# Mutating a minibinder against a secreted protein

The target is a secreted protein, or possibly one domain of it: MGTGMRWRTATAAVTTTLAGTLGLGLMAPVAHAAGHGPCYDGRCKTTVSRPTSIKVDSHRFGFGKLRITHISSRSVKMSATTTGGARLSGSTSPGGTVRLNNLRIRVQSVSGHKAKLVLAPAS

The starting minibinder is: SKRELERDLRRELSKYKDRLHFEIFADKGGGKNIYQLAISGDLSLEEEQEIFEIFFRLAKKYQ

Co-folded model of the target and the binder:
């Protein structure tokens, strides 16, 4: 499987089976630090099924939360408020890319009410 | 204005024609106009980067 890029996947419905761990079943994959989340560095794949906020590094991107405000088969709408108080907004259809400051957000697909998003820092 | 920025961007991106769909969003912050771009189409990563670079250069003109 030739993936040329490391991605952090934040799909809530996908639980990685940890083969070879102790059989306690309480070994939760604590893949993200408390208060940061799996998309903090702006590099992740995540599925959103309802309006929500995605925590990102405000020092890097100029805003601390990416808000997903609407999800439909025709578009995914998003916004952010910068640390300076400016409101940024954008939307795109499945297959499209929005850039807010130096954060790139691709709407990879929408199926039902679920949008698969791919985030990456823009250079 | 957003209208002027869109006109300039369509002119600069005419070589992409049917392969490119874009939409411009206008916001306000700190007494300035702030513009954001969404794009889609059959585009390579390099083409996507070029389009955003062109957009941000043009957007400064209309702040």
């Amino acid at each position: 499987m030739g993936t040329g890029m490391r991605w952090r996947t934040a799909t809530a419905a996908v639980t990685t089976t940890l083969a070879g761990t102790l059989g306690l079943g309480l070994m939760a994959p604590v893949a993200h630090a408390a208060g940061h989340g799996p998309c903090y560095d702006g590099r992740c794949k995540t599925t959103v099924s309802r309006p929500t906020s995605i925590k990102v590094d405000s020092h890097r991107f100029g805003f601390g939360k990416l808000r997903i405000t609407h999800i439909s088969s025709r578009s995914v709408k998003m916004s952010a408020t910068t640390t300076g108080g400016a409101r940024l907004s954008g939307s795109t259809s499945p297959g499209g890319t929005v850039r807010l400051n130096n954060l790139r957000i691709r709407v990879q697909s929408v199926s039902g009410h679920k949008a698969k998003l791919v985030l990456a820092p823009a250079s | 204005s957003k209208r002027e920025l869109e006109r300039d961007l369509r002119r600069e991106l005419s070589k992409y024609k049917d392969r490119l769909h874009f939409e411009i969003f206008a916001d306000k912050g700190g007494g300035k106009n702030i513009y954001q771009l969404a794009i889609s189409g059959d585009l390579s990563l390099e083409e996507e980067q070029e389009i955003f670079e062109i957009f941000f250069r043009l957007a400064k003109k209309y702040q």

All structures and binding effects described here are computed predictions, not experimental measurements.

## Round 1: Glutamate 23 to arginine

The predicted change in binding for glutamate 23 to arginine is a large decrease. Glu23, on the binder's first strand, only grazes the target's Ser91, yet the variant cannot be placed reliably on the target. So light a contact does not explain the loss.

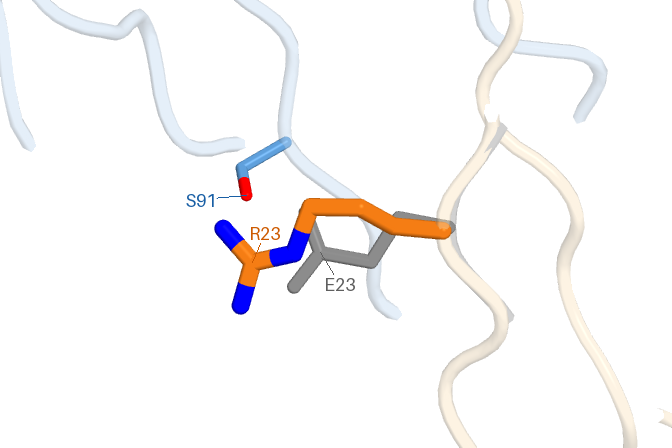
Glutamate 23 to arginine, overlaid on the template's pose, with the old side chain gray, the new one orange and target Ser91 blue. These views use one predicted model apiece and draw its polar contacts as dashes; the text counts only contacts that most of the models share.

## Round 2: Glutamine 36 to leucine

With glutamine 36 to leucine, the binder is expected to bind far less avidly. Gln36, on the second strand, rests against the target's Leu100. Leucine might seem a natural partner there, but no dependable binding geometry emerges, suggesting that glutamine's shape or polar amide matters.

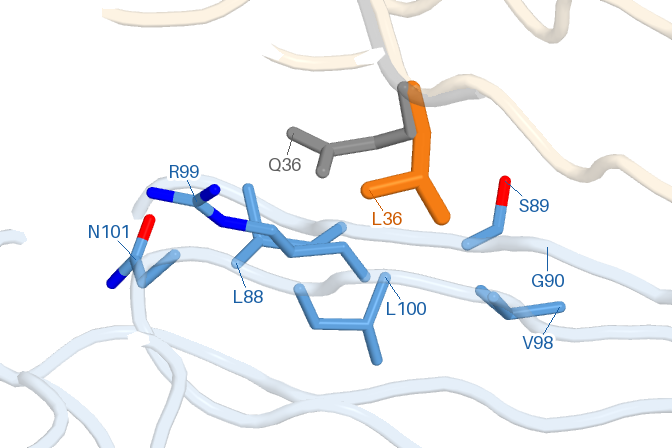
Glutamine 36 to leucine, overlaid on the template's pose, with target Leu88, Ser89 and Leu100.

## Round 3: Glutamate 48 to leucine

Carrying glutamate 48 to leucine, the binder is predicted to bind much worse than the template. Glu48, on the second helix, lies against the target's Thr97, hydrogen bonds to it and forms a salt bridge with target Arg104. Leucine can make neither polar interaction, which may be why its complex is uncertain.

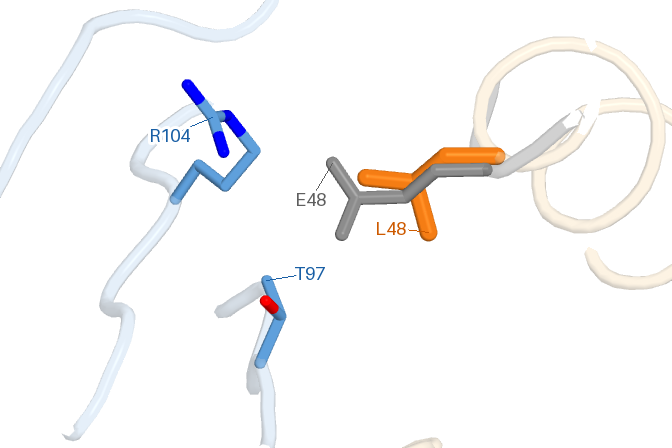
Glutamate 48 to leucine, overlaid on the template's pose, with target Thr97 and Arg104.

## Round 4: Glutamate 48 to tyrosine

The modelled interface after glutamate 48 to tyrosine is far less stable, with no trustworthy placement of the binder. Tyrosine could in principle hydrogen bond to the target's Thr97, but it is bulky and offers no negative charge to target Arg104.

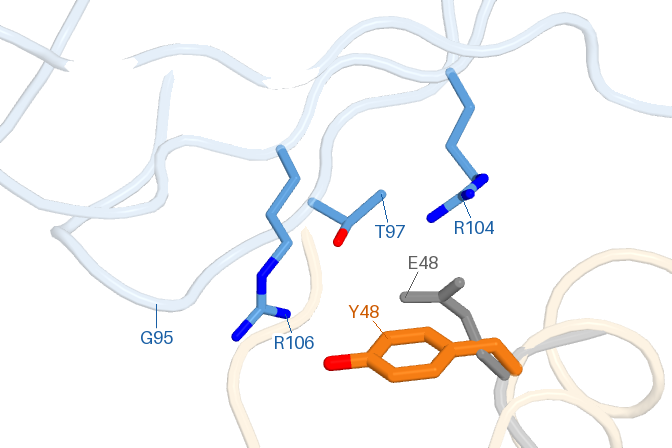
Glutamate 48 to tyrosine, overlaid on the template's pose, with target Thr97, Arg104 and Arg106.

## Round 5: Isoleucine 39 to serine

The model estimates that isoleucine 39 to serine greatly diminishes binding. Ile39, on the second strand, pairs backbone to backbone with the target's Thr97. Serine has the same backbone groups, yet the variant has no convincing fit. Isoleucine's branched, hydrophobic side chain may help hold the strand in shape.

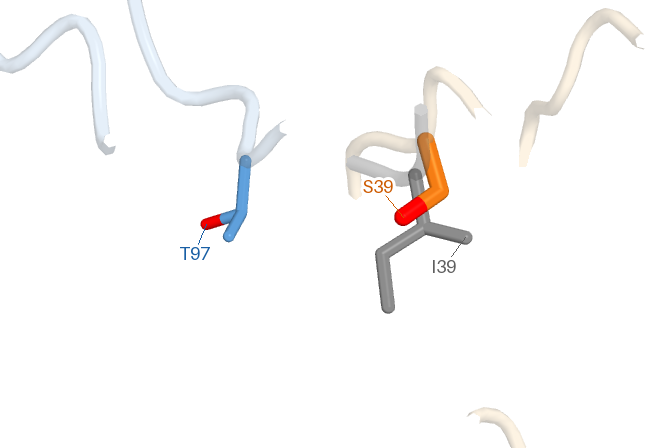
Isoleucine 39 to serine, overlaid on the template's pose, with target Thr97.

## Round 6: Phenylalanine 56 to aspartate

Compared with the template, the binder carrying phenylalanine 56 to aspartate shows a large gain in predicted affinity. Phe56, on the second helix, leans against the target's Arg99, whereas Asp56 forms a salt bridge with it. The arginine's positive charge appears better served by a carboxylate than by an aromatic ring. This variant becomes the template.

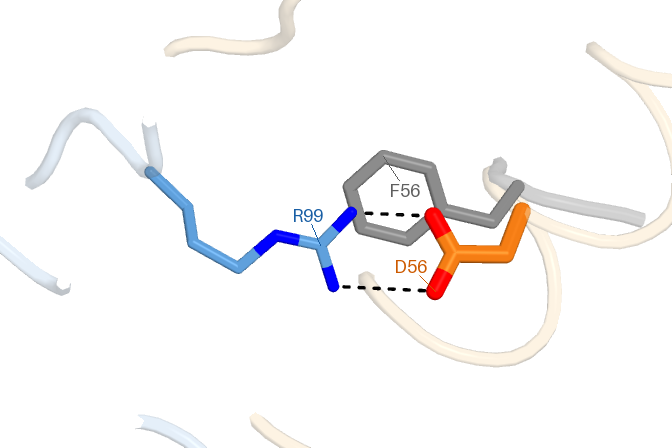
Phenylalanine 56 to aspartate, with target Arg99.

## Round 7: Isoleucine 39 to glutamine

For isoleucine 39 to glutamine, computed binding falls steeply. The template's Ile39 still makes its backbone hydrogen bond to the target's Thr97, but the variant's position is unresolved. Glutamine is longer than serine and also polar, so the trouble in round 5 probably goes beyond size.

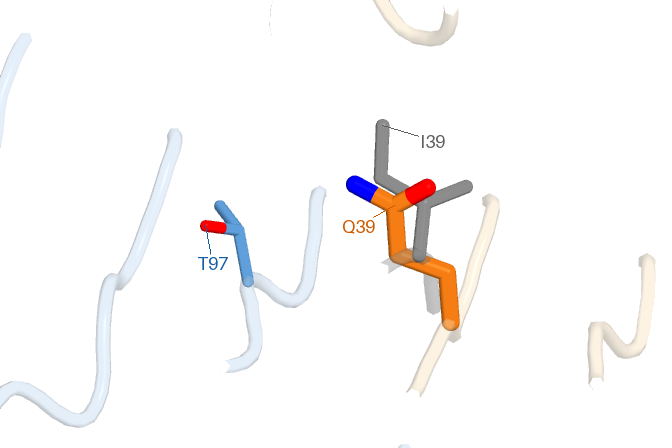
Isoleucine 39 to glutamine, with target Thr97.

## Round 8: Glutamine 36 to methionine

With glutamine 36 to methionine, the binder is predicted to hold the target far less tightly. In this template, Gln36 nestles against the target's Leu88 and Leu100. Methionine is similarly long and flexible, yet gives no reliable complex. Like leucine, it lacks the amide, which points to a role for hydrogen bonding.

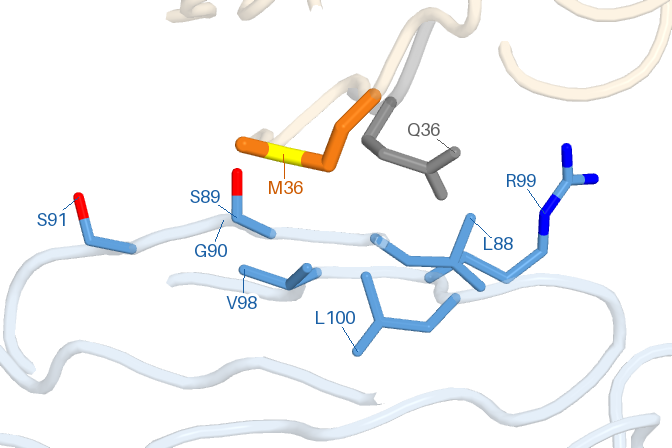
Glutamine 36 to methionine, overlaid on the template's pose, with target Leu88, Ser89 and Leu100.

## Round 9: Leucine 45 to glutamate

Carrying leucine 45 to glutamate, the binder is expected to bind much like the template. Leu45, on the second helix, only brushes the target's Arg104. Glutamate could pair with that charge, but it makes no lasting contact with the target. The template keeps Leu45.

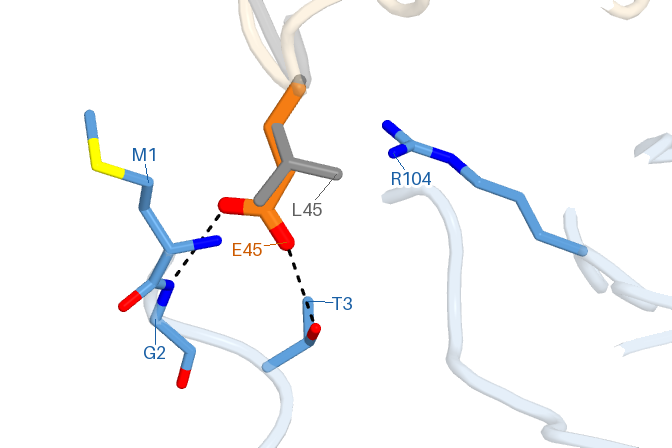
Leucine 45 to glutamate, with target Met1, Gly2, Thr3 and Arg104.

## Round 10: Isoleucine 39 to serine

After isoleucine 39 to serine, now alongside Asp56, the predicted interface is much less stable. Ser39 keeps the backbone pairing with the target's Thr97, adds a hydrogen bond to that residue's backbone, and bonds through its own backbone to target Thr92.

The binder also shifts. Its Phe25 and Ile34 settle against target Leu88, and its Tyr35 pairs backbones with target Asn101, but Phe25 leaves target Ser89, Gly90 and Ser91. The added hydrogen bonds apparently cannot make up for the original fit.

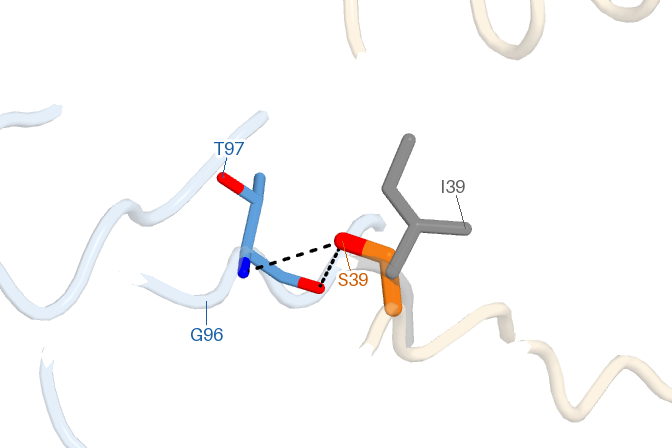
Isoleucine 39 to serine, with target Gly96 and Thr97.

## Round 11: Glycine 29 to histidine

The model estimates that glycine 29 to histidine boosts binding. Gly29, on the first strand, hardly reaches the target's Ala86. His29 lies against target Gly85 and Ala86 and hydrogen bonds to the backbone of Gly84 in the adjoining loop. These small residues plausibly leave room for a polar ring to approach.

The binder's Asp27 loses its packing against target Arg87 and Leu88 and its hydrogen bond to the backbone of target Ser89. The trade is still favorable, and His29 joins Asp56 in the template.

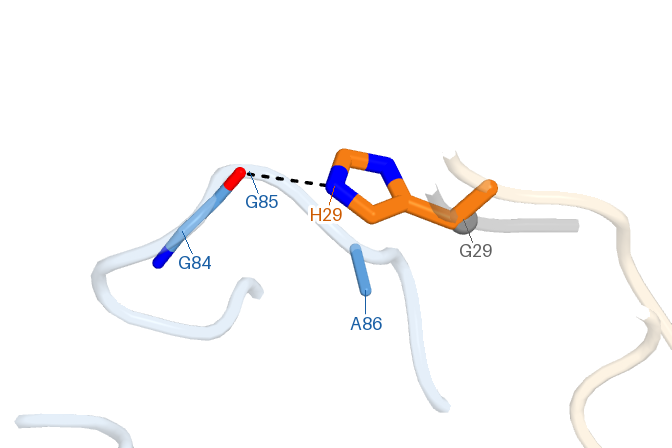
Glycine 29 to histidine, with target Gly84, Gly85 and Ala86.

## Round 12: Leucine 37 to aspartate

Relative to the template, leucine 37 to aspartate brings a large loss of predicted affinity. Leu37, on the second strand, now only skims the target's Thr97, Val98 and Arg99. Asp37 pairs backbones with Arg99, and the binder's Ala38 gains contact with Val98. These gains do not explain the result, though aspartate generally suits strands poorly and may disturb the binder's fold.

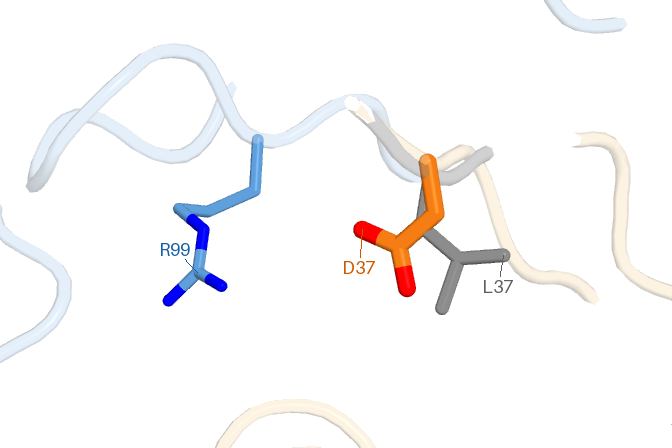
Leucine 37 to aspartate, with target Arg99.

## Round 13: Isoleucine 39 to glutamine

On the template containing His29, the computed effect of isoleucine 39 to glutamine is a large decrease in binding. Ile39 hydrogen bonds to the backbone of the target's Thr97, while the variant again has no well-defined position. The histidine's contacts do not appear to compensate for a polar residue here.

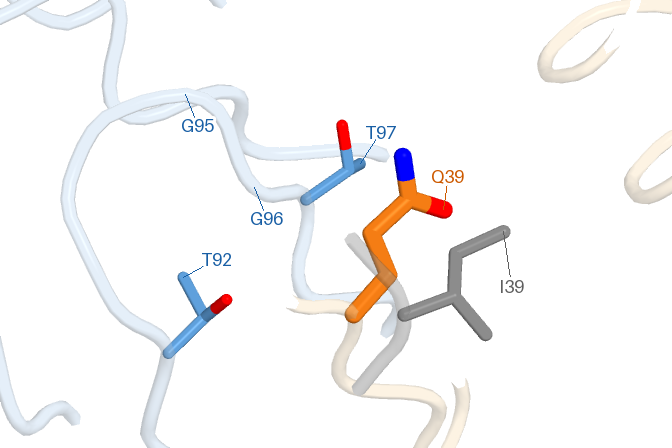
Isoleucine 39 to glutamine, with target Thr92, Gly95, Gly96 and Thr97.

## Round 14: Glutamate 48 to serine

With glutamate 48 to serine, the binder is expected to bind less avidly. In this template, Glu48 forms its salt bridge with the target's Arg106, while the short, neutral serine makes no consistent target contact. As with leucine and tyrosine, the missing negative charge is a likely cause.

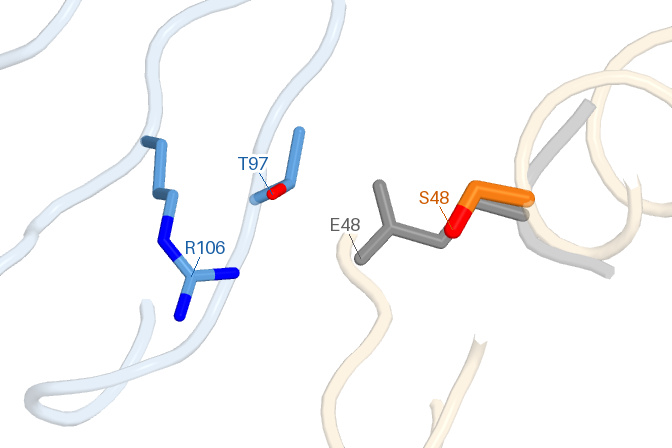
Glutamate 48 to serine, with target Thr97 and Arg106.

## Round 15: Serine 40 to aspartate

Carrying serine 40 to aspartate, the binder is predicted to bind about as well as the template. Ser40, on the second strand, scarcely meets the target's Gly96. Asp40 sits against it, and the binder's Glu48 gains a salt bridge with target Arg104. The extra contacts bring no clear benefit, so Ser40 stays.

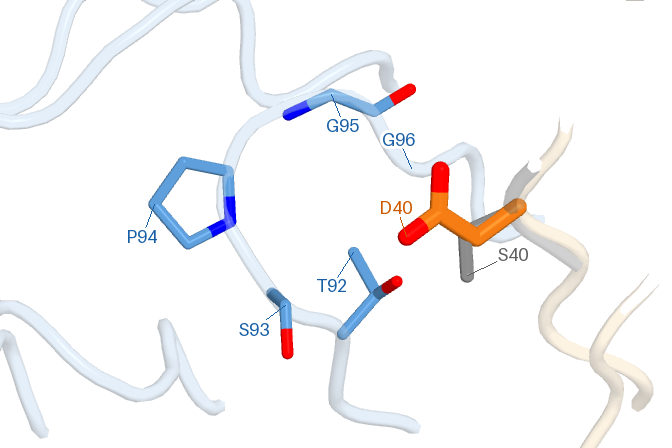
Serine 40 to aspartate, with target Thr92 through Gly96.

## Round 16: Glutamate 23 to tryptophan

The modelled interface after glutamate 23 to tryptophan is far less stable. A glancing contact with the target's Ser91 gives way to equally faint ones with Thr92 and Ser93, and the binder's Ala38 comes to rest on target Val98. The contacts leave the loss unexplained, although tryptophan and arginine both add bulk and remove a negative charge.

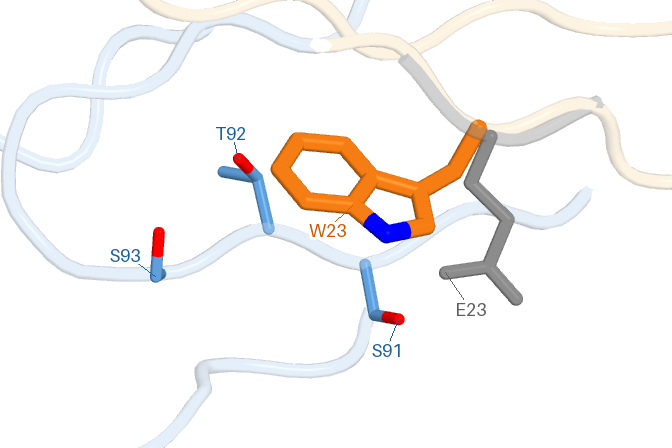
Glutamate 23 to tryptophan, with target Ser91, Thr92 and Ser93.

## Round 17: Aspartate 56 to arginine

By the model's estimate, aspartate 56 to arginine sharply weakens binding. Asp56 forms a salt bridge with the target's Arg99, whereas the variant cannot be positioned with confidence. Repulsion between the arginines is a likely reason, and fits the order at this position: negative beats both neutral and positive.

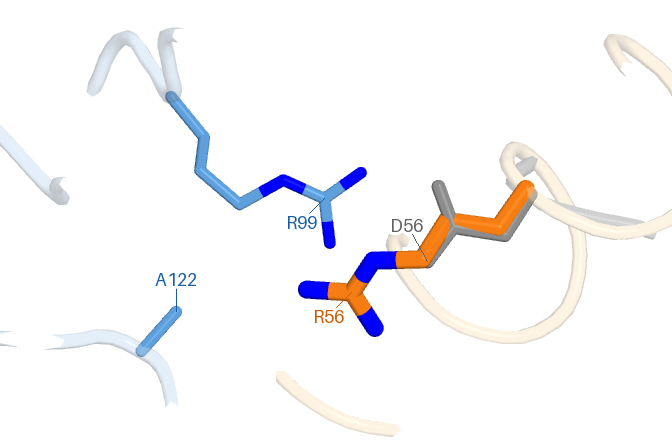
Aspartate 56 to arginine, overlaid on the template's pose, with target Arg99 and Ala122.

## Round 18: Isoleucine 34 to valine

Compared with the template, the binder carrying isoleucine 34 to valine shows essentially no change in predicted affinity. Ile34, on the second strand, lightly touches the target's Ala86 and Leu88, while the smaller valine grazes only Leu88. There seems to be little contact to lose, and the template keeps Ile34.

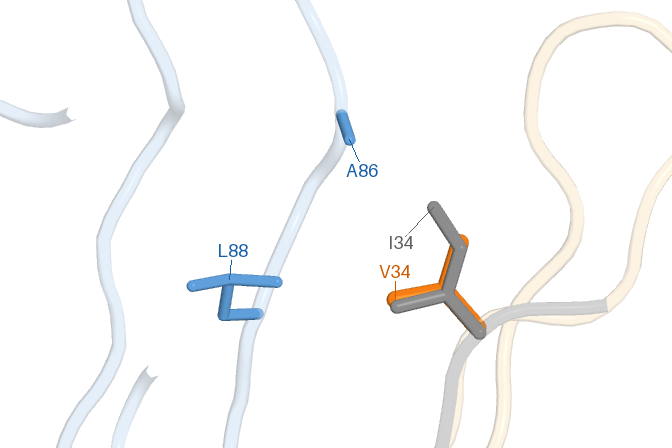
Isoleucine 34 to valine, with target Ala86 and Leu88.

## Round 19: Phenylalanine 25 to leucine

For phenylalanine 25 to leucine, the prediction is a large drop in binding. Phe25, on the first strand, covers the target's Ser89, Gly90 and Ser91, and with leucine no credible complex emerges. Because glycine has no side chain, this patch probably suits a broad, flat ring better than a branched aliphatic group.

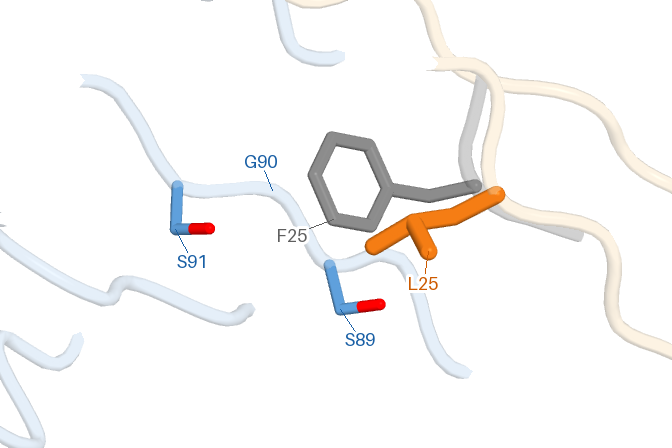
Phenylalanine 25 to leucine, overlaid on the template's pose, with target Ser89, Gly90 and Ser91.

## What this target wants from a binder

The best design in the series carries phenylalanine 56 to aspartate and glycine 29 to histidine. It is predicted to bind far better than the starting design, and its interface is modelled with confidence.

Its sequence is: SKRELERDLRRELSKYKDRLHFEIFADKHGGKNIYQLAISGDLSLEEEQEIFEIFDRLAKKYQ

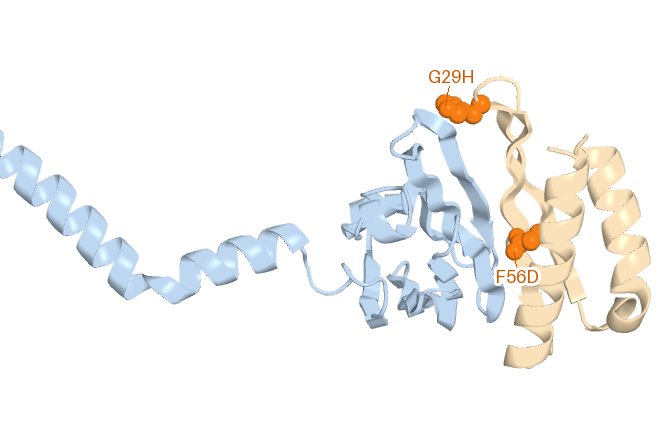
The final complex, with the target pale blue, the binder pale orange and the changed side chains, His29 and Asp56, as orange spheres.

The predictions favor acidic residues on the binder's second helix where they can reach the target's arginines: Asp56 for Arg99, and Glu48 for Arg106 or, in some variants, Arg104. Between them, the binder's Phe52 rests on target Thr97 and Arg99, although no mutation tests it.

On the binder's strands, they favor flat rings over small target residues, with Phe25 across Ser89 to Ser91 and His29 beside Gly84 to Ala86. Position 36 appears to need an amide: in the final design, Gln36 fits against target Leu88 and Leu100 while hydrogen bonding to the backbone of target Ser89. Hydrophobic side chains are preferred at binder positions 37 and 39, even though Ile39 meets target Thr97 through its backbone.

The mutations tried at binder positions 34, 40 and 45 make little difference. The changes to avoid, according to the predictions, are a positive charge at 56, loss of the acid at 48, a bulky replacement for Glu23, loss of the ring at 25, a hydrophobic substitute for Gln36, and polar residues at 37 or 39.